Biochemist: The site on our target, a bacterial Rrf2 family transcriptional regulator, mixes small polar side chains and exposed backbone with arginines and only a little hydrocarbon. How does a binder get a grip on a surface so comfortable in water? We begin with a 66-residue minibinder.

Target: MTTSTRFAVAVHILTGLAVHENVPLTSEIISRSASTNPSVIRRIMSTLNEAGFSHSQLGKGGGALLAKPADQITLLDVFRAVETASIFALHRTAPDVGCAIGKYIQPILQEKMDIATAALELELSKVTIADIAAQIEESGRVCPDLIASLNKTRV

Starting binder: SKSGLSRDELIELFNAMWMMMKALGISEDSPEMKEFSKAFEQLEDDPDAFYDFLKDQYDKLLRIAQ

Co-folded model of the target and the binder:
């Protein structure tokens, strides 16, 4: 899989918090919904808390809640919060002092990769967590498995 | 790294093995599952040791599946 797992899981968490407004979600509940180990969920939730997208409500009945309106969180914001390296990081090629291709190819490729990166970031900036949550609700239903998980935990 | 796997690839492998353990009937509350989940803490500090742990766990799962 070449898609970022951290990005996909982060979007899943924030979307769940947006769909279930004012209902604190635990890492265990999110783990069942996202089919992702609770330790992975807790690590990503810590990152989202540090980025200011969520906060933890402590104590009995605690869990994660949104820290800012879902329409103020873009996919680009989430991507930047969970990704620490460039998508298009290139391995350094050894210089070939006798070959013009080897000397100049890295700057040329870097320019093309910068253009591609900018296009990706522009598209991610157009979509908010609220947009995703609304599309899920417009598709007719909150996920039944998440609802079942909430009922099991609260009982 | 020794494995050639990125952090995301290691997370995906870890999670896939976790799902396999559940499919084999290993309880999330079992000592085996708790030990497995705790090992995720190694990823940031020593990705190569984490990969070696995952390989060892995979070999153990193969013996159980037989």
């Amino acid at each position: 899989m070449t898609t970022s797992t951290r990005f996909a899981v982060a979007v899943h968490i924030l979307t769940g918090l947006a769909v279930h407004e004012n209902v604190p979600l635990t890492s265990e509940i999110i783990s069942r919904s996202a089919s992702t180990n609770p330790s992975v969920i807790r690590r990503i939730m810590s990152t989202l808390n540090e980025a200011g997208f969520s906060h933890s409500q402590l104590g009995k009945g605690g869990g994660a809640l949104l820290a800012k309106p879902a329409d103020q969180i873009t996919l680009l914001d989430v991507f930047r919060a969970v990704e620490t390296a460039s998508i298009f990081a290139l391995h350094r090629t050894a210089p070939d002092v006798g070959c013009a291709i080897g000397k100049y190819i890295q700057p040329i490729l870097q320019e093309k990769m910068d253009i591609a990166t900018a296009a990706l970031e522009l598209e991610l900036s157009k979509v908010t967590i609220a947009d995703i949550a609304a599309q899920i609700e417009e598709s007719g239903r909150v996920c039944p498995d998440l609802i079942a998980s909430l009922n099991k935990t609260r009982v | 790294s020794k494995s050639g796997l990125s952090r995301d690839e290691l997370i995906e492998l870890f999670n896939a093995m976790w799902m396999m353990m559940k499919a084999l009937g290993i309880s999330e509350d079992s000592p085996e599952m708790k030990e497995f989940s705790k090992a995720f803490e190694q990823l940031e500090d020593d990705p190569d040791a984490f990969y070696d742990f995952l390989k060892d766990q995979y070999d153990k799962l193969l013996r159980i599946a037989q």

Structural biologist: The starting design lays its first two helices against the target's S35 to R43 stretch and reaches across to T5 and R6. All the structures are models, and every effect on binding is computed from them rather than measured.

Biochemist: Each round is compared with the best design so far, which we call the reference. What does W18N do in the binder's first helix?

Structural biologist: Predicted affinity is lower, so the starting design stays the reference. W18 spreads its indole over the target's S35, T36, N37 and P38, and with asparagine the model finds no reliable binding mode. A small amide probably cannot replace that broad cover.

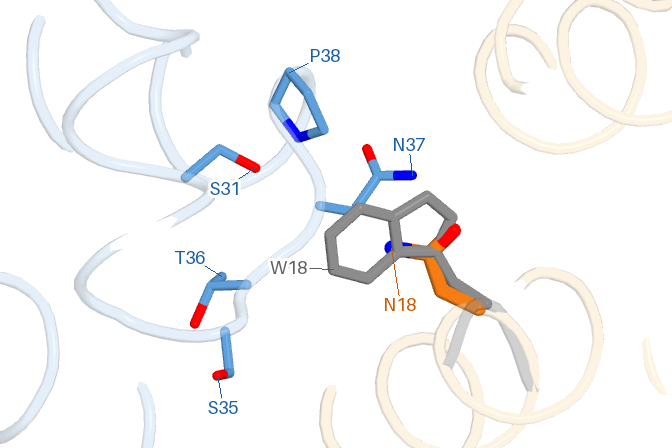
W18N laid onto the earlier pose beside target S35 to P38, with the old side chain gray, the new one orange and target residues blue. In every panel, a dashed line is a polar contact in that particular model; some don't hold up in repeat predictions, and the text doesn't count them.

Biochemist: What about R7Q/S37N, one swap in each of the first two helices?

Structural biologist: The predicted effect is positive, and the pair enters the reference. Binder R7 sits near the target's R6 and R43, so neutral glutamine plausibly relieves repulsion. The binder's new N37 keeps serine's hydrogen bond to target N37, though a backbone bond to target S39 drops out here. Binder E41 gains a hydrogen bond to S39 and a salt bridge to target R42. Neither swap can be credited alone.

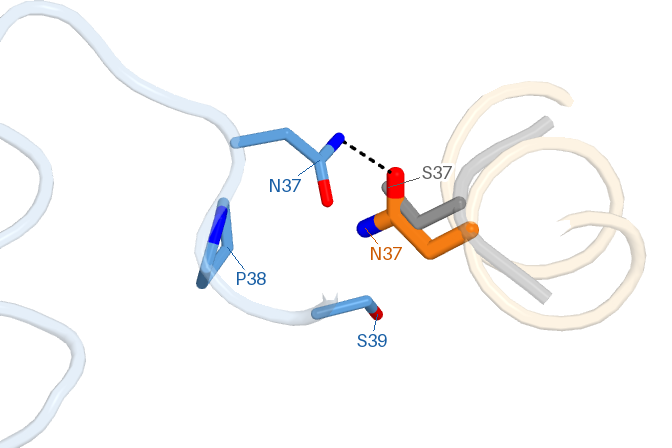
S37N beside target N37, P38 and S39.

Biochemist: And N15E, back in the first helix?

Structural biologist: This is expected to be a stronger binder, and it becomes the reference. Asparagine hydrogen bonds to the backbone of target S35 and N37. Glutamate keeps the N37 bond and lies against target T36, N37 and V40. Its longer side chain seems to fit well enough to outweigh losing both the S35 bond and binder E12's bond to target T5.

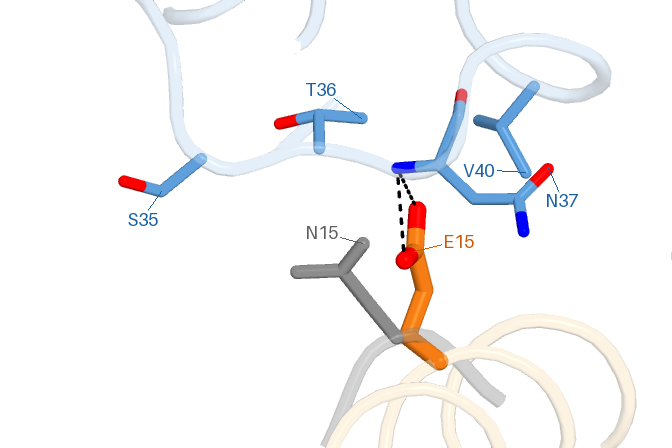
N15E with target S35, T36, N37 and V40.

Biochemist: How does F40V/E41R fare in the second helix?

Structural biologist: Predicted affinity is much lower, and the pair is dropped. Binder F40 rests on target S39, V40 and R43, whereas valine only grazes S39. Arginine at 41 loses glutamate's contacts with target S39 and R42 and brings positive charge to an already positive patch. Either change could contribute.

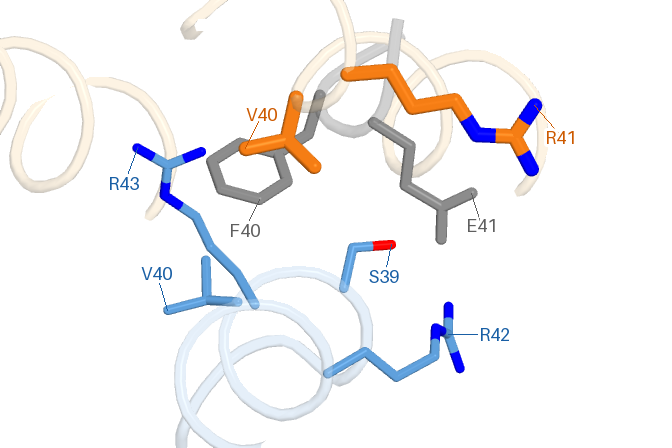
F40V/E41R facing target S39, V40, R42 and R43.

Biochemist: What happens with L13M in the first helix?

Structural biologist: Predicted affinity is higher, so M13 joins the reference. Neither leucine nor methionine makes a lasting contact with the target, and the interface does not explain the gain.

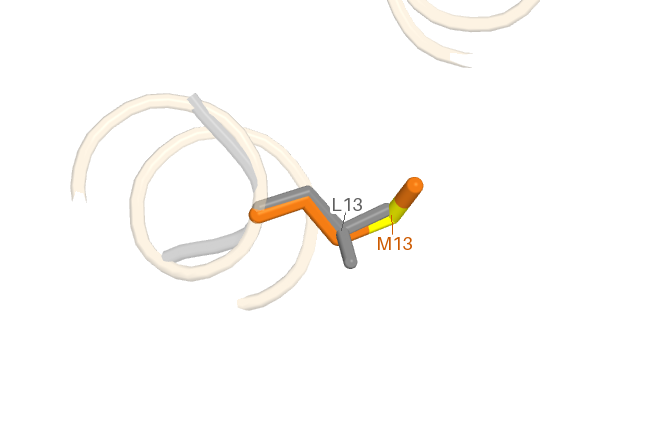
L13M, with no target residue near enough to draw.

Biochemist: And two aspartates, E15D/N37D?

Structural biologist: We expect a much weaker binder, so the reference stands. D15 still bonds to the backbone of target N37 and touches T36, but loses the packing on target N37 and V40, probably because it is a carbon shorter. Binder D37 holds its hydrogen bond to target N37 but lacks the backbone bond to S39 that the current reference shows. Binder E41 also lets go of S39.

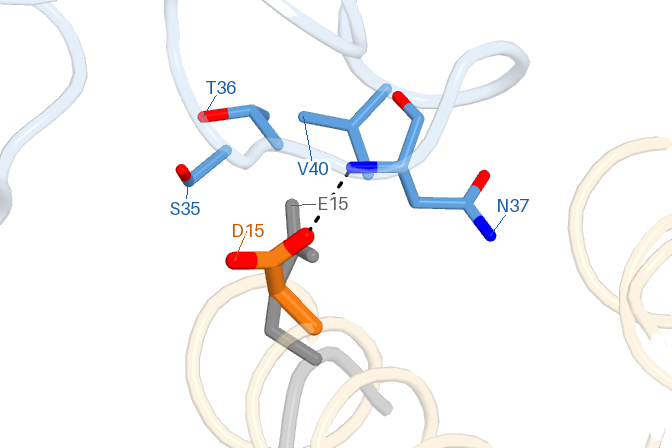
E15D next to target S35, T36, N37 and V40.

Biochemist: What does M19K do, further along the first helix?

Structural biologist: Predicted affinity is essentially unchanged, and M19 stays. Methionine has no steady partner on the target, and lysine merely brushes target S35. Binder D8 picks up a contact with target S4, to no evident benefit. Position 19 appears to lie at the rim, where a charge can remain in water.

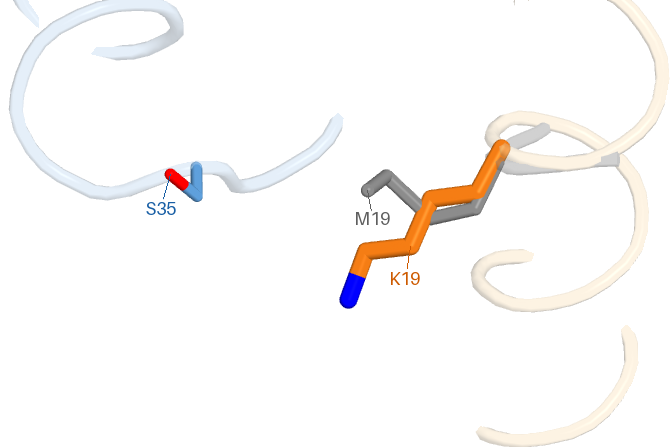
M19K near target S35.

Biochemist: Next is E28D/F40W, in a loop and the second helix.

Structural biologist: The predicted effect is strongly negative, and neither is kept. Position 28 stays clear of the target with either acid. W40 touches target S39, V40 and R43, just as phenylalanine does, and binder I11 gains contact with R43. But binder F14 leaves target V40, E15 leaves target T36, and binder N37 loses its backbone bond to S39. The bulkier ring may unseat its neighbours, although an effect of the loop swap cannot be excluded.

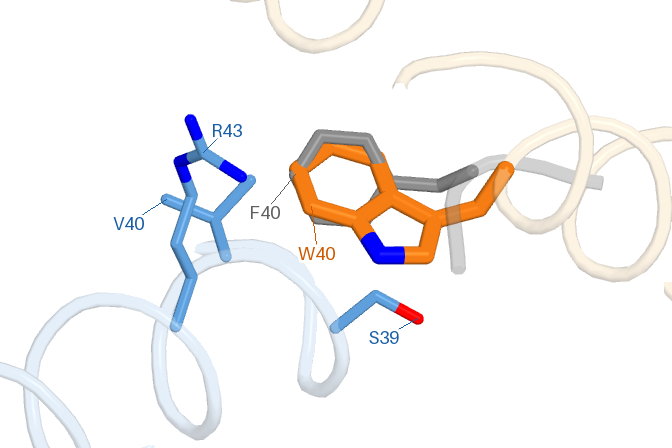
F40W against target S39, V40 and R43.

Biochemist: How about E9Q/F14V, both in the first helix?

Structural biologist: Predicted affinity is far lower, so we keep the reference. Binder E9 touches target T2, and F14 lies on target N37 and V40. The variant has no dependable docked arrangement. I suspect the lost ring, since V40 offers some of the site's scarce hydrocarbon, but this round does not separate the swaps.

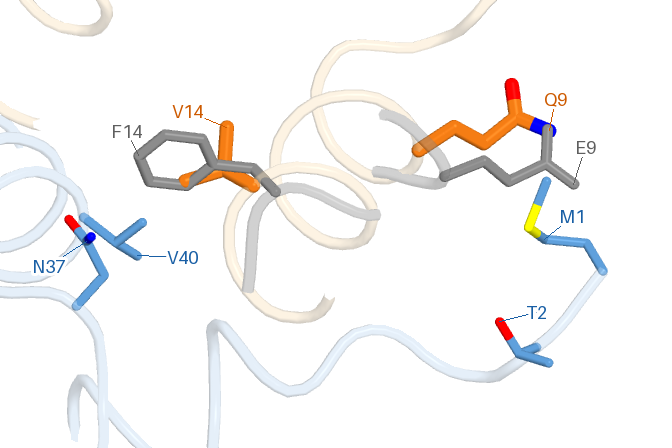
F14V/E9Q with target M1, T2, N37 and V40.

Biochemist: And D8M/E44Y, in the first helix and the loop after the second?

Structural biologist: That is expected to be a weaker binder and is set aside. Binder D8 forms a salt bridge with target R6, and E44 forms one with target R43. Methionine lies against target S4 and R6, and tyrosine still touches R43, but both ion pairs are gone. Packing apparently does not make up for losing the two together.

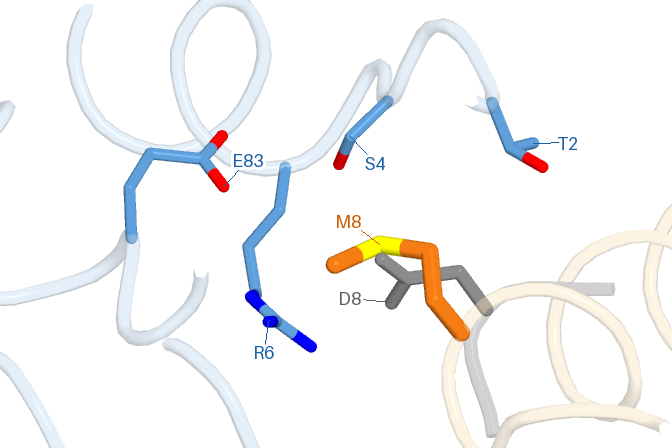
D8M among target T2, S4, R6 and E83.

Biochemist: What about E41N by itself?

Structural biologist: The predicted effect is about neutral, and E41 remains. Asparagine gives up the hydrogen bond and packing with target S39 and the salt bridge to R42. Those contacts seem worth little overall, perhaps because water competes for them. That shifts suspicion in F40V/E41R toward the valine or the added positive charge.

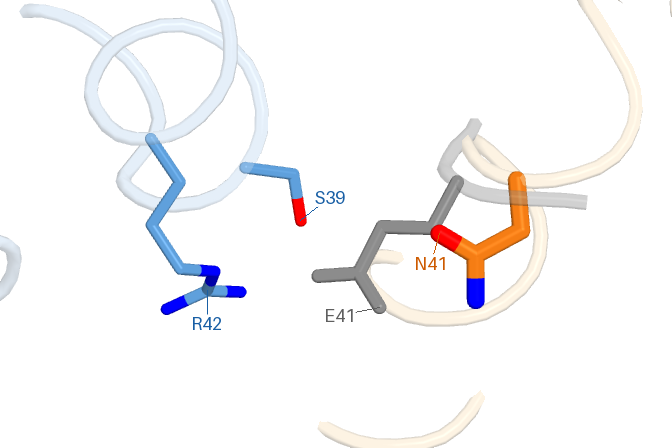
E41N beside target S39 and R42.

Biochemist: What comes of E15K/E28I?

Structural biologist: Predicted affinity is sharply lower, and both are discarded. Binder E15 nestles against target T36, N37 and V40 and bonds to the N37 backbone, while E28 makes no stable contact. The model cannot place the variant with confidence. Lysine cannot accept a hydrogen bond as a carboxylate does, which makes it the likelier culprit, though I28 is not tested alone.

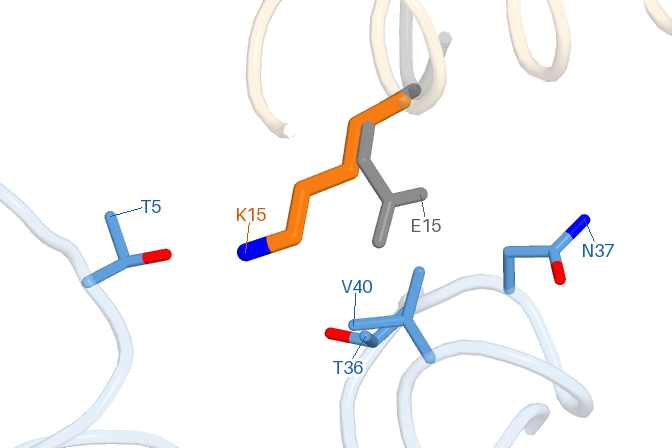
E15K laid onto the earlier pose near target T5, T36, N37 and V40.

Biochemist: And E44V/P47E, around the start of the third helix?

Structural biologist: Here predicted affinity is higher, and the pair goes into the reference. Valine gives up E44's salt bridge and only skims target R43, but neighbouring binder D45 now pairs with that arginine. Position 47 is out of contact before and after. The handover may offer R43 a better placed acid, or replacing proline may alter the local backbone.

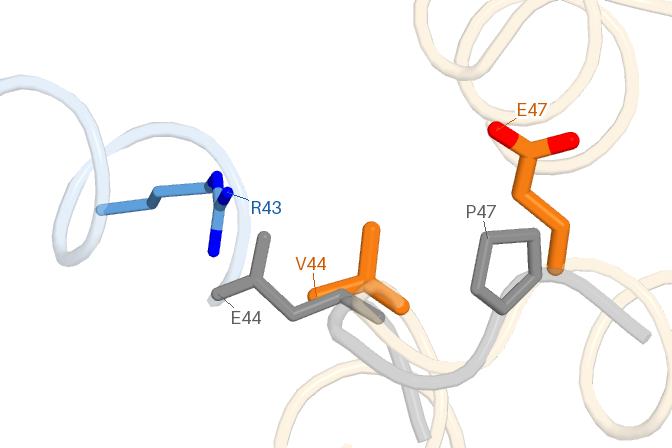
E44V/P47E near target R43.

Biochemist: What does F40Q do on its own?

Structural biologist: The predicted effect is heavily negative, so F40 stays. Without the ring on target S39, V40 and R43, no convincing complex emerges. A flexible polar side chain is presumably a poor substitute for a flat nonpolar face against valine and the arginine's carbon chain.

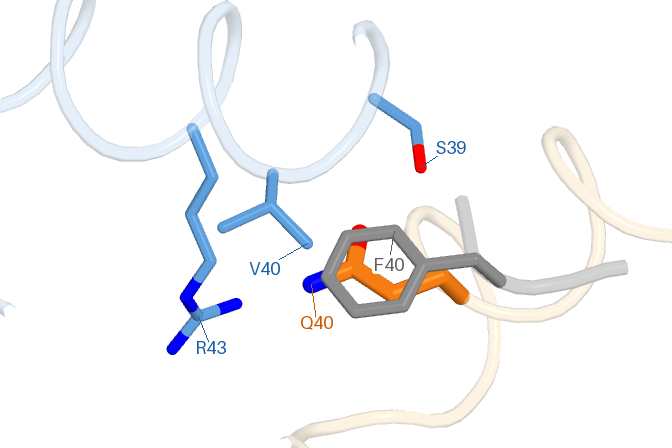
F40Q facing target S39, V40 and R43.

Biochemist: How does D8P/E15D compare?

Structural biologist: It is expected to be a weaker binder, leaving the reference as it is. Proline touches target R6 but cannot form the salt bridge, and D15 again loses packing on target N37 and V40. Binder E12 gains a bond to the target's T5 backbone, but W18 slips off target S35, and binder N37 and E41 each lose a contact with S39. Both D15 variants fare worse, which fits a need for reach, though each carries a second swap.

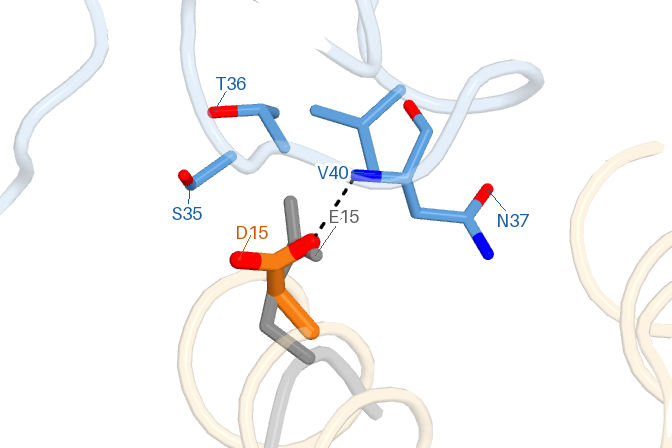
E15D beside target S35, T36, N37 and V40.

Biochemist: And F40I/E41S?

Structural biologist: Predicted affinity is much lower, and the pair is not retained. Isoleucine reaches target V40 and R43 but misses S39, and serine loses E41's contacts. Target R43 also loses its salt bridge to binder D45 and a hydrogen bond that binder Q7 makes in the current reference. Since E41N costs little, I lean toward the branched isoleucine as the main cause.

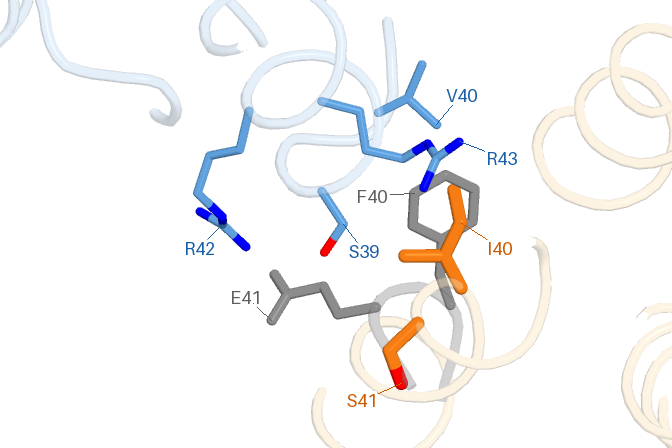
F40I/E41S with target S39, V40, R42 and R43.

Biochemist: What about E47L in the third helix?

Structural biologist: Predicted affinity hardly moves, so E47 is kept. Neither side chain engages the target. This suggests that the gain from E44V/P47E does not depend on a negative charge at 47, though removing proline could still matter.

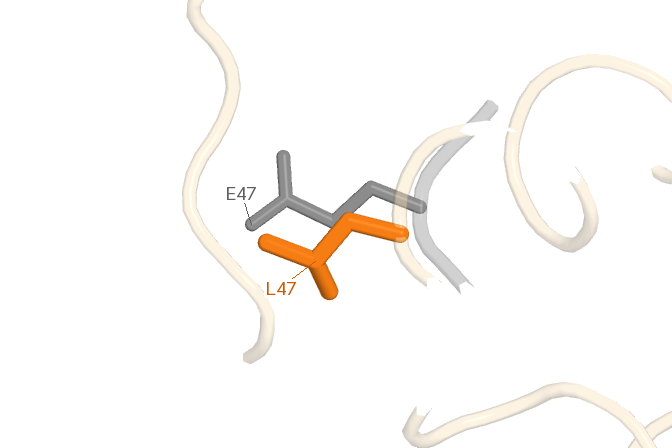
E47L, with no target residue close enough to show.

Biochemist: And I11R in the first helix?

Structural biologist: We expect a far weaker binder, and I11 stays. Isoleucine sits against target V40, whereas the arginine variant has no trustworthy pose. It would put a long cation on a nonpolar spot near target R6 and R43, so poor packing and repulsion may both contribute.

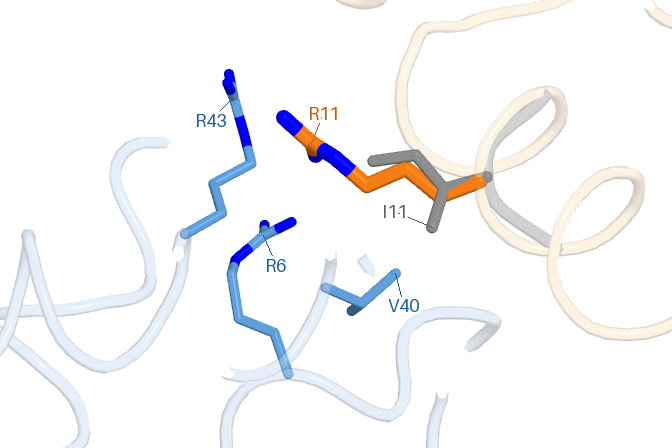
I11R laid onto the earlier pose among target R6, V40 and R43.

Biochemist: What does F40L give?

Structural biologist: The predicted effect is negative, and the reference holds. Leucine keeps contact with target S39 and V40 but loses R43. It costs less than glutamine, so nonpolar character seems to help, while phenylalanine's size and flat shape probably supply the rest.

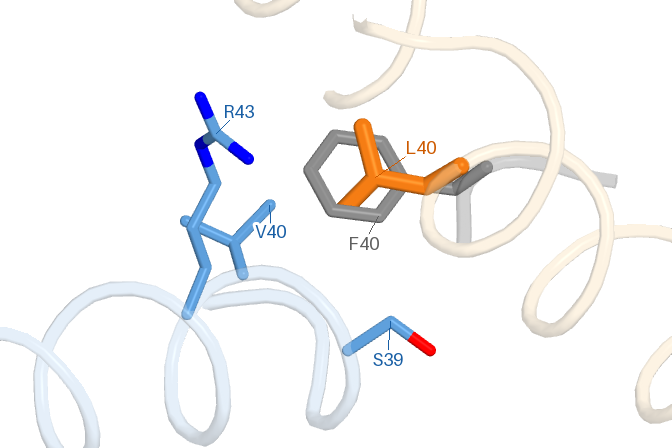
F40L against target S39, V40 and R43.

Biochemist: Which design comes out best overall?

Structural biologist: The one carrying R7Q/L13M/N15E/S37N/E44V/P47E. Its predicted affinity is far higher than that of the starting design, and its interface is modelled with confidence.

Final binder: SKSGLSQDELIEMFEAMWMMMKALGISEDSPEMKEFNKAFEQLVDDEDAFYDFLKDQYDKLLRIAQ

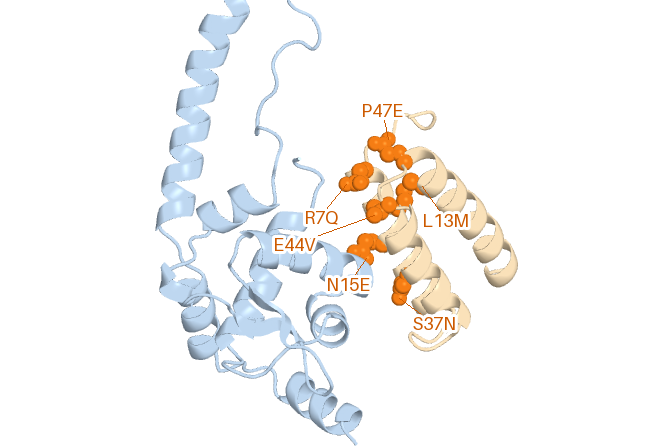
The whole final complex, with the target pale blue, the binder pale orange and side chains that differ from the start as orange spheres.

Biochemist: So what does this target want from a binder?

Structural biologist: The predictions favor a nonpolar cluster around target V40, made of binder I11, F14 and F40, with W18 covering target S35 to P38. Phenylalanine looks best at 40, since every variant with something smaller, larger or more polar there does worse. At 15 they favor glutamate, long enough to pack while bonding to the target's N37 backbone. Binder N37 adds hydrogen bonds to target N37 and S39.

Around the arginines, the favored design has neutral Q7, with D8 pairing with target R6 and D45 with target R43. M13 helps for reasons the contacts do not reveal, and positions 19, 41 and 47 tolerate the single swaps tried. The predictions argue against shrinking the aromatic side chains, shortening E15, or putting positive charge at 11 or 15, though the evidence against changing F14 and E15 comes from paired swaps.